# A minibinder for the cyanophage Pam3 baseplate plug

A binder at this site must cover nonpolar side chains while satisfying the polar and charged groups on the loops around them. The target is the cyanophage baseplate Pam3 plug gp18 domain-containing protein, and the binder is a helical miniprotein of 69 residues. All structures and outcomes here are predictions, with no affinity measurements behind them.

Target sequence: MRIEIDKNKIPYVFTFKSGSEIYLLRIKHFKTNDRIYVDIMDEDGEILLENEKLICGRPLGWFMLEDDNKNINNDFLNCYIVPLAQDNKEIPVTFENFCETVFLEYFEIEEDEEDVE

Starting binder: SDARERREFDKHMRRLTRIAERLAPDDPETLAESRRLRRLRVAAFNNKDPDALHKAMLQTFFLLLKASQ

Predicted structure:
Amino acid sequence: MRIEIDKNKIPYVFTFKSGSEIYLLRIKHFKTNDRIYVDIMDEDGEILLENEKLICGRPLGWFMLEDDNKNINNDFLNCYIVPLAQDNKEIPVTFENFCETVFLEYFEIEEDEEDVE
Amino acid sequence: SDARERREFDKHMRRLTRIAERLAPDDPETLAESRRLRRLRVAAFNNKDPDALHKAMLQTFFLLLKASQ
């Protein structure tokens, strides 16, 4: 699924819904290095992730997605949020390509079948 | 640490390939790509190669995107 972002509004905050959870995403552009950064907050505005640089193929806060040996971290995202370029290219996410050829995609994390094994 | 990071990569990539296979179970291209990515992941993990791990993760998310369309 694609997260709808208006790059002409950056920097801005919007509501992102994944399953029954509501998050706030703040999209930022740092002009000094021409990179896109994201903050993630819960629906109460508490910071879950701050200043995460968008890197193609790298989920936002990926090391926080699980907090014990095998379980989903219920105090963080219930989905992978990942920048993906068209044609599977490994390129820097810049203001020019963001929302043009590089899009922020999300994939809901299902119940953890790895715990069954 | 680097070892912890590699283990988390491995876990996430295994989950993602299973999801892609479930979304497109009768697509031989998806199944073939899933097998190739599993081999790449295992090789990158055993060689402790962070660039190869990153490339494998990127390609795995792209597989998942295609399988979900």

Initially, binder helix 1 lies against target Trp62, Glu66 and Tyr80, while helix 3 covers target Cys56, Pro59, Leu84 and Phe107. Each step modifies the best design so far, the incumbent, and is compared with it.

## Step 1: L58Y+F61T

L58Y+F61T ranks worse than the starting design. Binder Leu58 originally rests on target Cys56, Gly57 and Glu90, and binder Phe61 on target Pro59, Tyr80, Val82, Leu84 and Phe107. The variant has no reliable pose. Threonine may underfill the nonpolar patch, or tyrosine may crowd the loop.

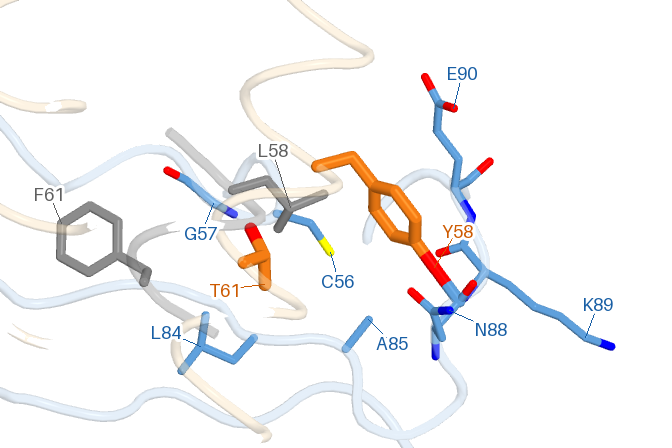
L58Y+F61T, with old side chains gray, new ones orange, and target residues including Cys56, Gly57 and Leu84 blue. The close-ups each come from a single predicted structure, whose polar contacts are dashed; some don't hold up in repeat predictions, and the text doesn't count them.

## Step 2: R18H+F62Y

R18H+F62Y ranks about level, so the incumbent stays. Binder Phe62 touches target Asp87 and Asn88, and tyrosine keeps the latter contact. Binder His18 gives up arginine's marginal approach to target Glu113 and Glu114, apparently at little cost.

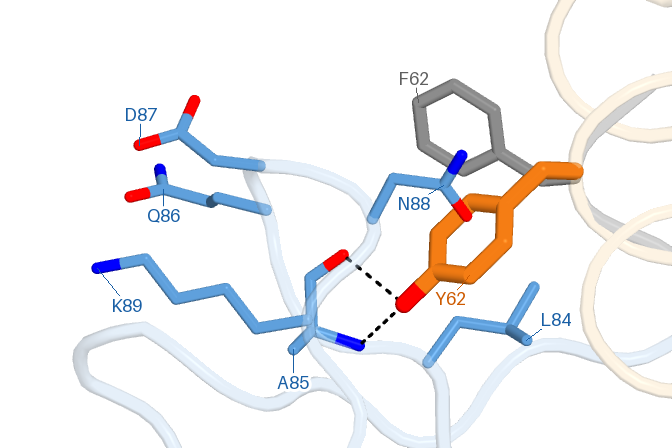
F62Y beside target Gln86, Asp87 and Asn88.

## Step 3: E5D+L16M+L65A

E5D+L16M+L65A is a predicted loss. In the incumbent, binder Glu5 meets target Trp62, binder Leu16 meets target Tyr80, and binder Leu65 lies on target Leu84, Glu105 and Phe107. Shortened or more flexible side chains could loosen this packing, but the variant's placement is too uncertain to tell.

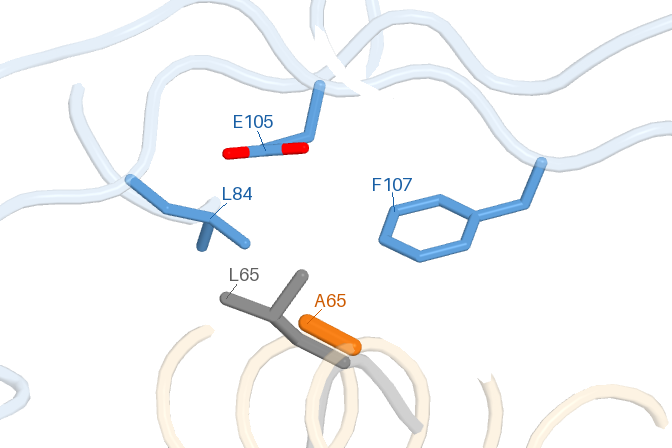
L65A facing target Leu84, Glu105 and Phe107.

## Step 4: L58T+F61H+F62T

L58T+F61H+F62T is predicted to destabilize the complex greatly. Binder Leu58, Phe61 and Phe62 form a hydrophobic face against target residues including Gly57, Leu84 and Asn88. No dependable pose emerges for their more polar replacements, which probably offer less reward for burial.

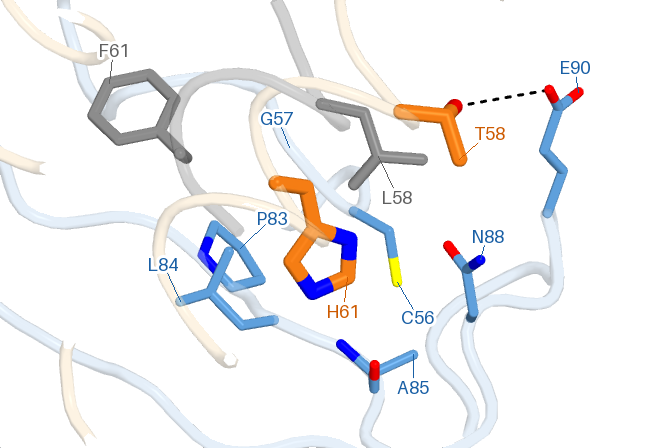
L58T+F61H near target Cys56, Gly57 and Leu84.

## Step 5: E8D+H12L

E8D+H12L leaves the rank essentially unchanged and is not kept. Binder Asp8 loses target Trp62 and remains near the like-charged Glu66. Binder Leu12 still touches target Trp62 and Tyr80 but lacks histidine's hydrogen bond to Tyr80, suggesting that packing can suffice here.

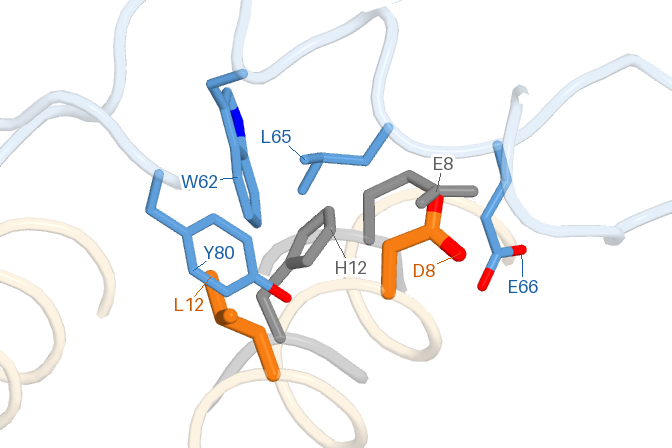
E8D+H12L with target Trp62, Glu66 and Tyr80.

## Step 6: E5R+H12M+L65A

With E5R+H12M+L65A, the design roughly ties the incumbent, which stays. Binder Arg5 only grazes target Phe63 and Leu65, binder Met12 covers target Trp62 and Tyr80, and binder Ala65 retains target Phe107. Salt bridges to target Glu66 and Glu113 disappear without an evident net penalty.

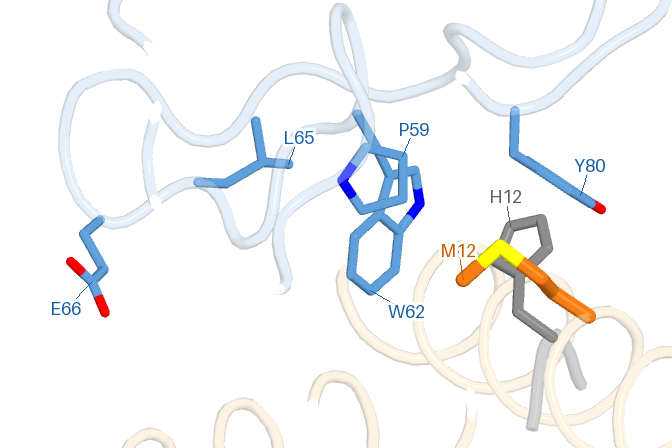
H12M among target Pro59, Trp62 and Tyr80.

## Step 7: H12M+F62T

H12M+F62T is expected neither to help nor to hurt, and is set aside. Binder Met12 loses the hydrogen bond but fits against target Pro59, Trp62 and Tyr80. Binder Thr62 still reaches target Asn88, so an aromatic ring seems dispensable there.

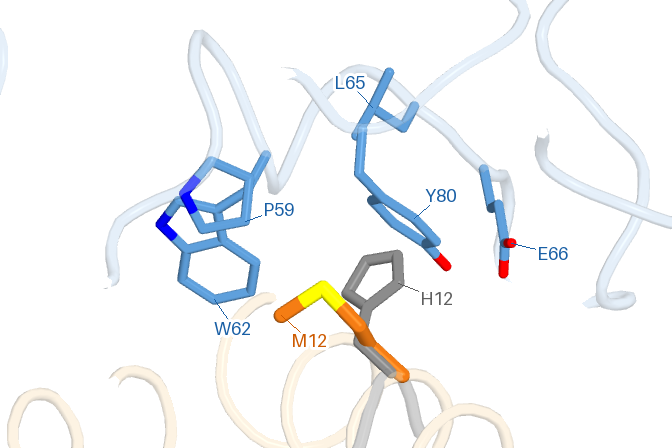
H12M beside target Trp62, Leu65 and Tyr80.

## Step 8: H54N+L58Y+F62Y

H54N+L58Y+F62Y ranks lower. The incumbent's His54 hydrogen-bonds to target Glu90 and the Cys56 backbone, which asparagine may struggle to bridge. The variant cannot be placed reliably. Since binder Tyr62 is tolerated in step 2, suspicion falls on positions 54 and 58.

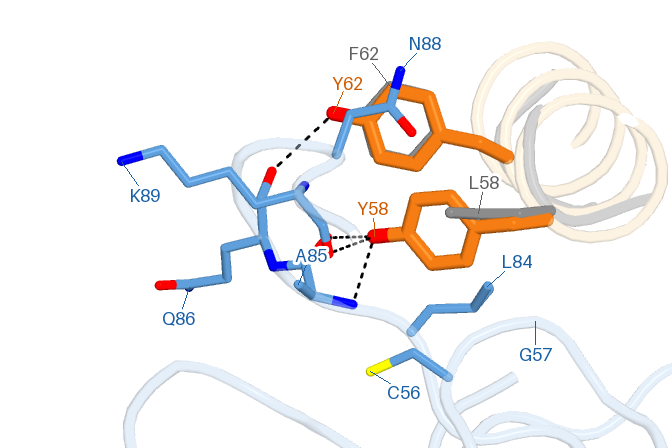
L58Y+F62Y near target Cys56, Gly57 and Asn88.

## Step 9: R15Y+F61I+F62Y

R15Y+F61I+F62Y brings a large predicted loss. Tyrosine cannot reproduce binder Arg15's salt bridge to target Glu66, and branched isoleucine may fit the nonpolar patch less well than binder Phe61's flat ring. Without a trustworthy pose, both explanations remain tentative.

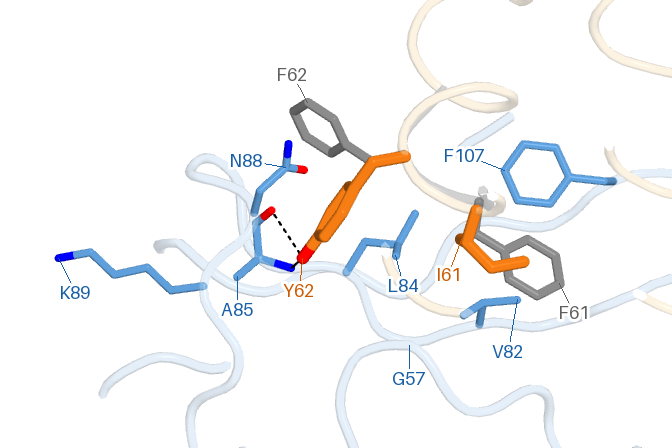
F61I+F62Y with target Val82, Leu84, Asn88 and Phe107.

## Step 10: R14S+F61Y+L65E

R14S+F61Y+L65E ranks far worse. Binder Arg14 has no stable contact to lose, and the new geometry is unresolved. Plausibly, binder Tyr61 forces a hydroxyl into nonpolar surroundings, or binder Glu65 is repelled by target Glu105. The starting design remains the incumbent.

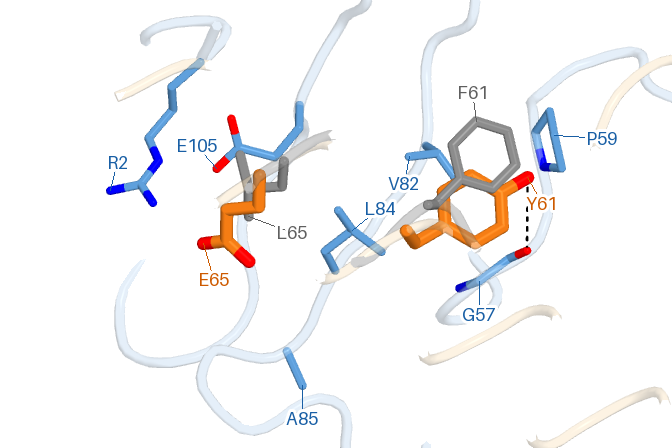
F61Y+L65E near target Pro59, Val82, Leu84 and Glu105.

## Step 11: E5K+R15H+N46D

E5K+R15H+N46D ranks far higher and becomes the incumbent. The pose shifts. Where binder Glu5 lay on target Trp62, Lys5 forms a salt bridge with target Asp68, touches Ile72 and hydrogen-bonds to the Met64 and Asp67 backbones. Binder His15 trades arginine's bonds to target Glu66 and Tyr80 for one to the Glu110 backbone. Binder position 46 has no lasting contact before or after.

A cation suits this acidic loop, yet Arg5 brings no net gain in step 6, so the benefit may depend on the changes acting together.

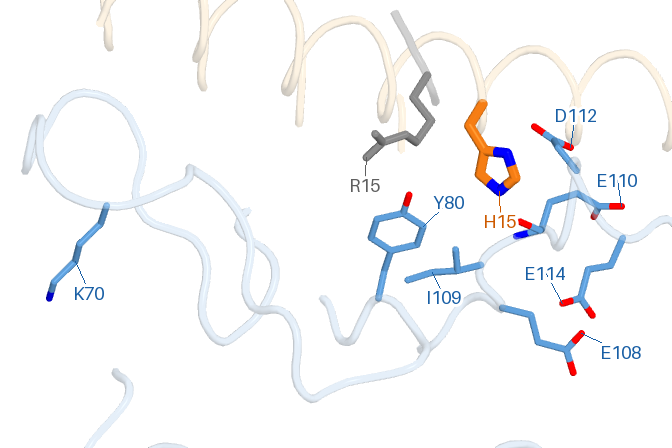
R15H with target Tyr80, Ile109 and Glu110.

## Step 12: K5E+R18G+K55S

K5E+R18G+K55S is expected to hurt badly. Binder Glu5 loses all of lysine's contacts, including the salt bridge to target Asp68. Binder Arg18 and Lys55 have little contact to surrender, making charge reversal the likeliest cause, although glycine could also weaken helix 1.

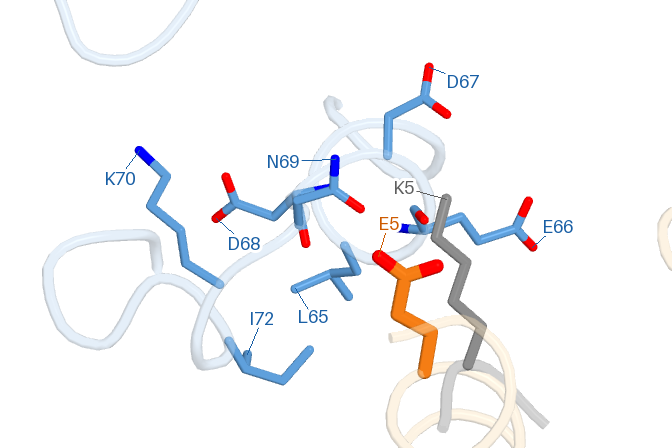
K5E beside target Asp67, Asp68 and Ile72.

## Step 13: E8A+H54P

With E8A+H54P, the design ranks much lower. Binder Pro54 loses histidine's hydrogen bonds to target Cys56 and Glu90, and may distort helix 3. The pose shifts, taking binder position 8 from target Asn71 and Ile72 to Glu66, while binder Phe9 and His12 leave target Trp62.

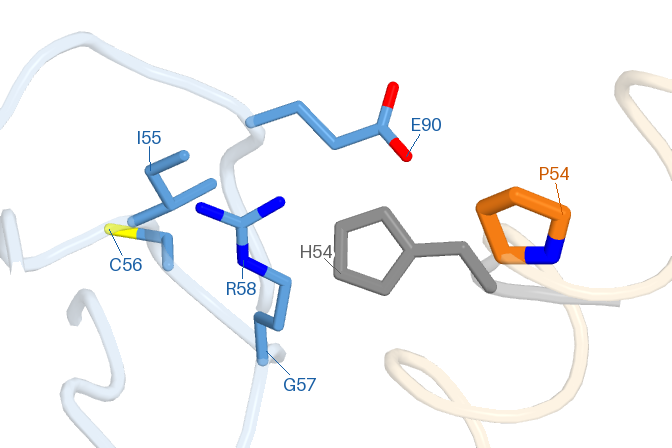
H54P facing target Cys56, Gly57 and Glu90.

## Step 14: S34A+F62N

S34A+F62N gives a large predicted gain and is carried forward. Binder Phe62 lies along target Gln86, Asp87 and Asn88, whereas Asn62 hydrogen-bonds to the Asn88 backbone, plausibly a better match for a polar loop. Binder Ile19 gains target Tyr80 and Phe107, while binder Phe9 and Met13 release target Trp62. Binder Ala34, like the serine, makes no regular contact but may favor its helix, so credit cannot be divided.

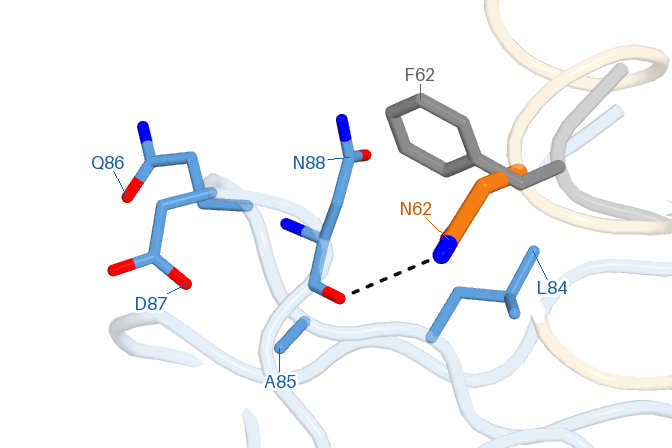
F62N against target Gln86, Asp87 and Asn88.

## Step 15: E8D+L65N

E8D+L65N ranks alongside the new incumbent without replacing it. Either acid at binder position 8 merely brushes the target. Binder Asn65 preserves leucine's contacts with target Leu84 and Glu105, suggesting that this position accepts neutral polarity.

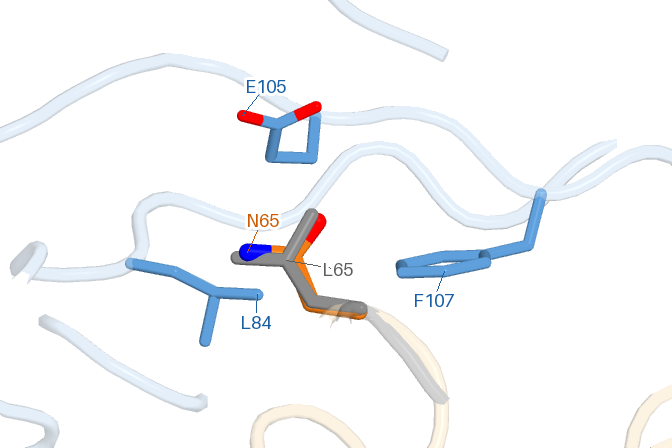
L65N next to target Leu84, Glu105 and Phe107.

## Step 16: K5R+H12M

K5R+H12M makes little predicted difference and is not adopted. Binder Arg5 conserves the salt bridge to target Asp68 and touches Ile72. Binder Met12 loses target Ile72, Asn73 and the Tyr80 hydrogen bond, but again covers Trp62 and Tyr80.

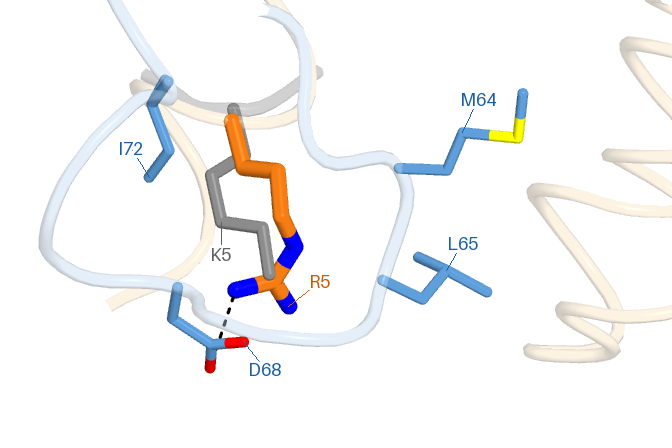
K5R near target Asp68 and Ile72.

## Step 17: H12M+H15Q

For H12M+H15Q, the ranking is about even, and the incumbent stands. Binder Met12 retains both aromatic neighbors. Binder Gln15 loses histidine's contact with target Asp115 but still touches Ile109 and hydrogen-bonds to Tyr80, so an amide appears an adequate substitute.

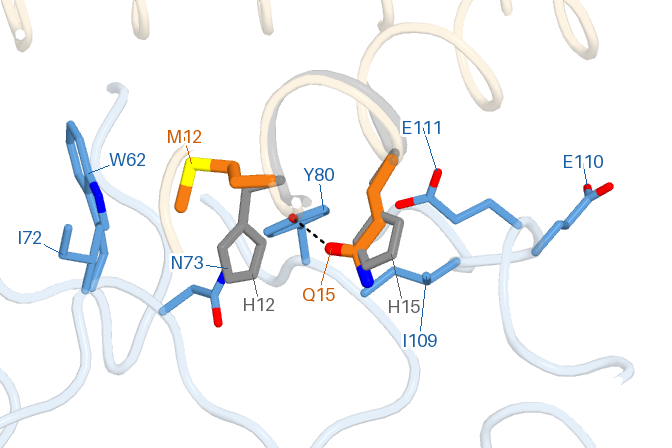
H12M+H15Q with target Trp62, Tyr80 and Ile109.

## The resulting design and what the target favors

The best design overall comes from step 14. It carries E5K+R15H+S34A+N46D+F62N, ranks far better than the start and has a confidently predicted interface.

Final binder: SDARKRREFDKHMRHLTRIAERLAPDDPETLAEARRLRRLRVAAFDNKDPDALHKAMLQTFNLLLKASQ

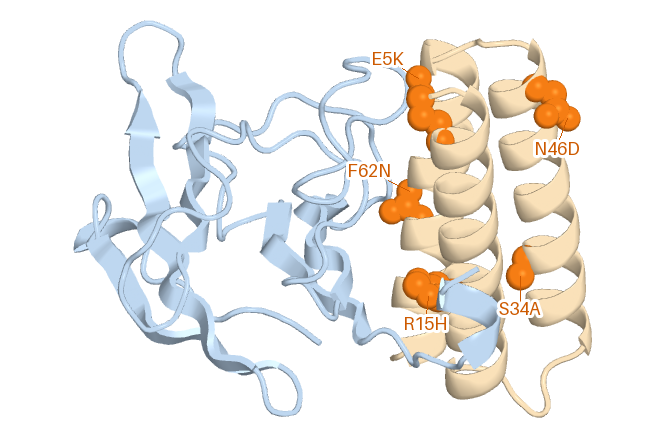
The final complex, with the target pale blue, the binder pale orange and side chains that differ from the start as orange spheres.

On binder helix 3, the predictions favor a hydrophobic center with polar flanks. Phe61 covers target Pro59, Tyr80, Val82, Leu84 and Phe107, and binder Leu58 rests on target Cys56 and Gly57. Beside them, binder His54 hydrogen-bonds to target Cys56 and Glu90, and binder Asn62 to target Asn88. Binder position 65 can accept alanine or asparagine in some combinations.

On helix 1, they favor lysine or arginine at position 5, facing target Asp68. Position 12 suits histidine, leucine or methionine against target Trp62 and Tyr80, and position 15 a hydrogen-bonding histidine or glutamine. In the final model, binder Arg14, Arg18 and Arg22 also pair with target Asp115, Asp112 and Glu110, respectively.

The predictions discourage an acid at binder position 5, proline at 54, and replacement of Leu58 or Phe61, even by tyrosine. Each of these lessons is an inference from changes made in combination.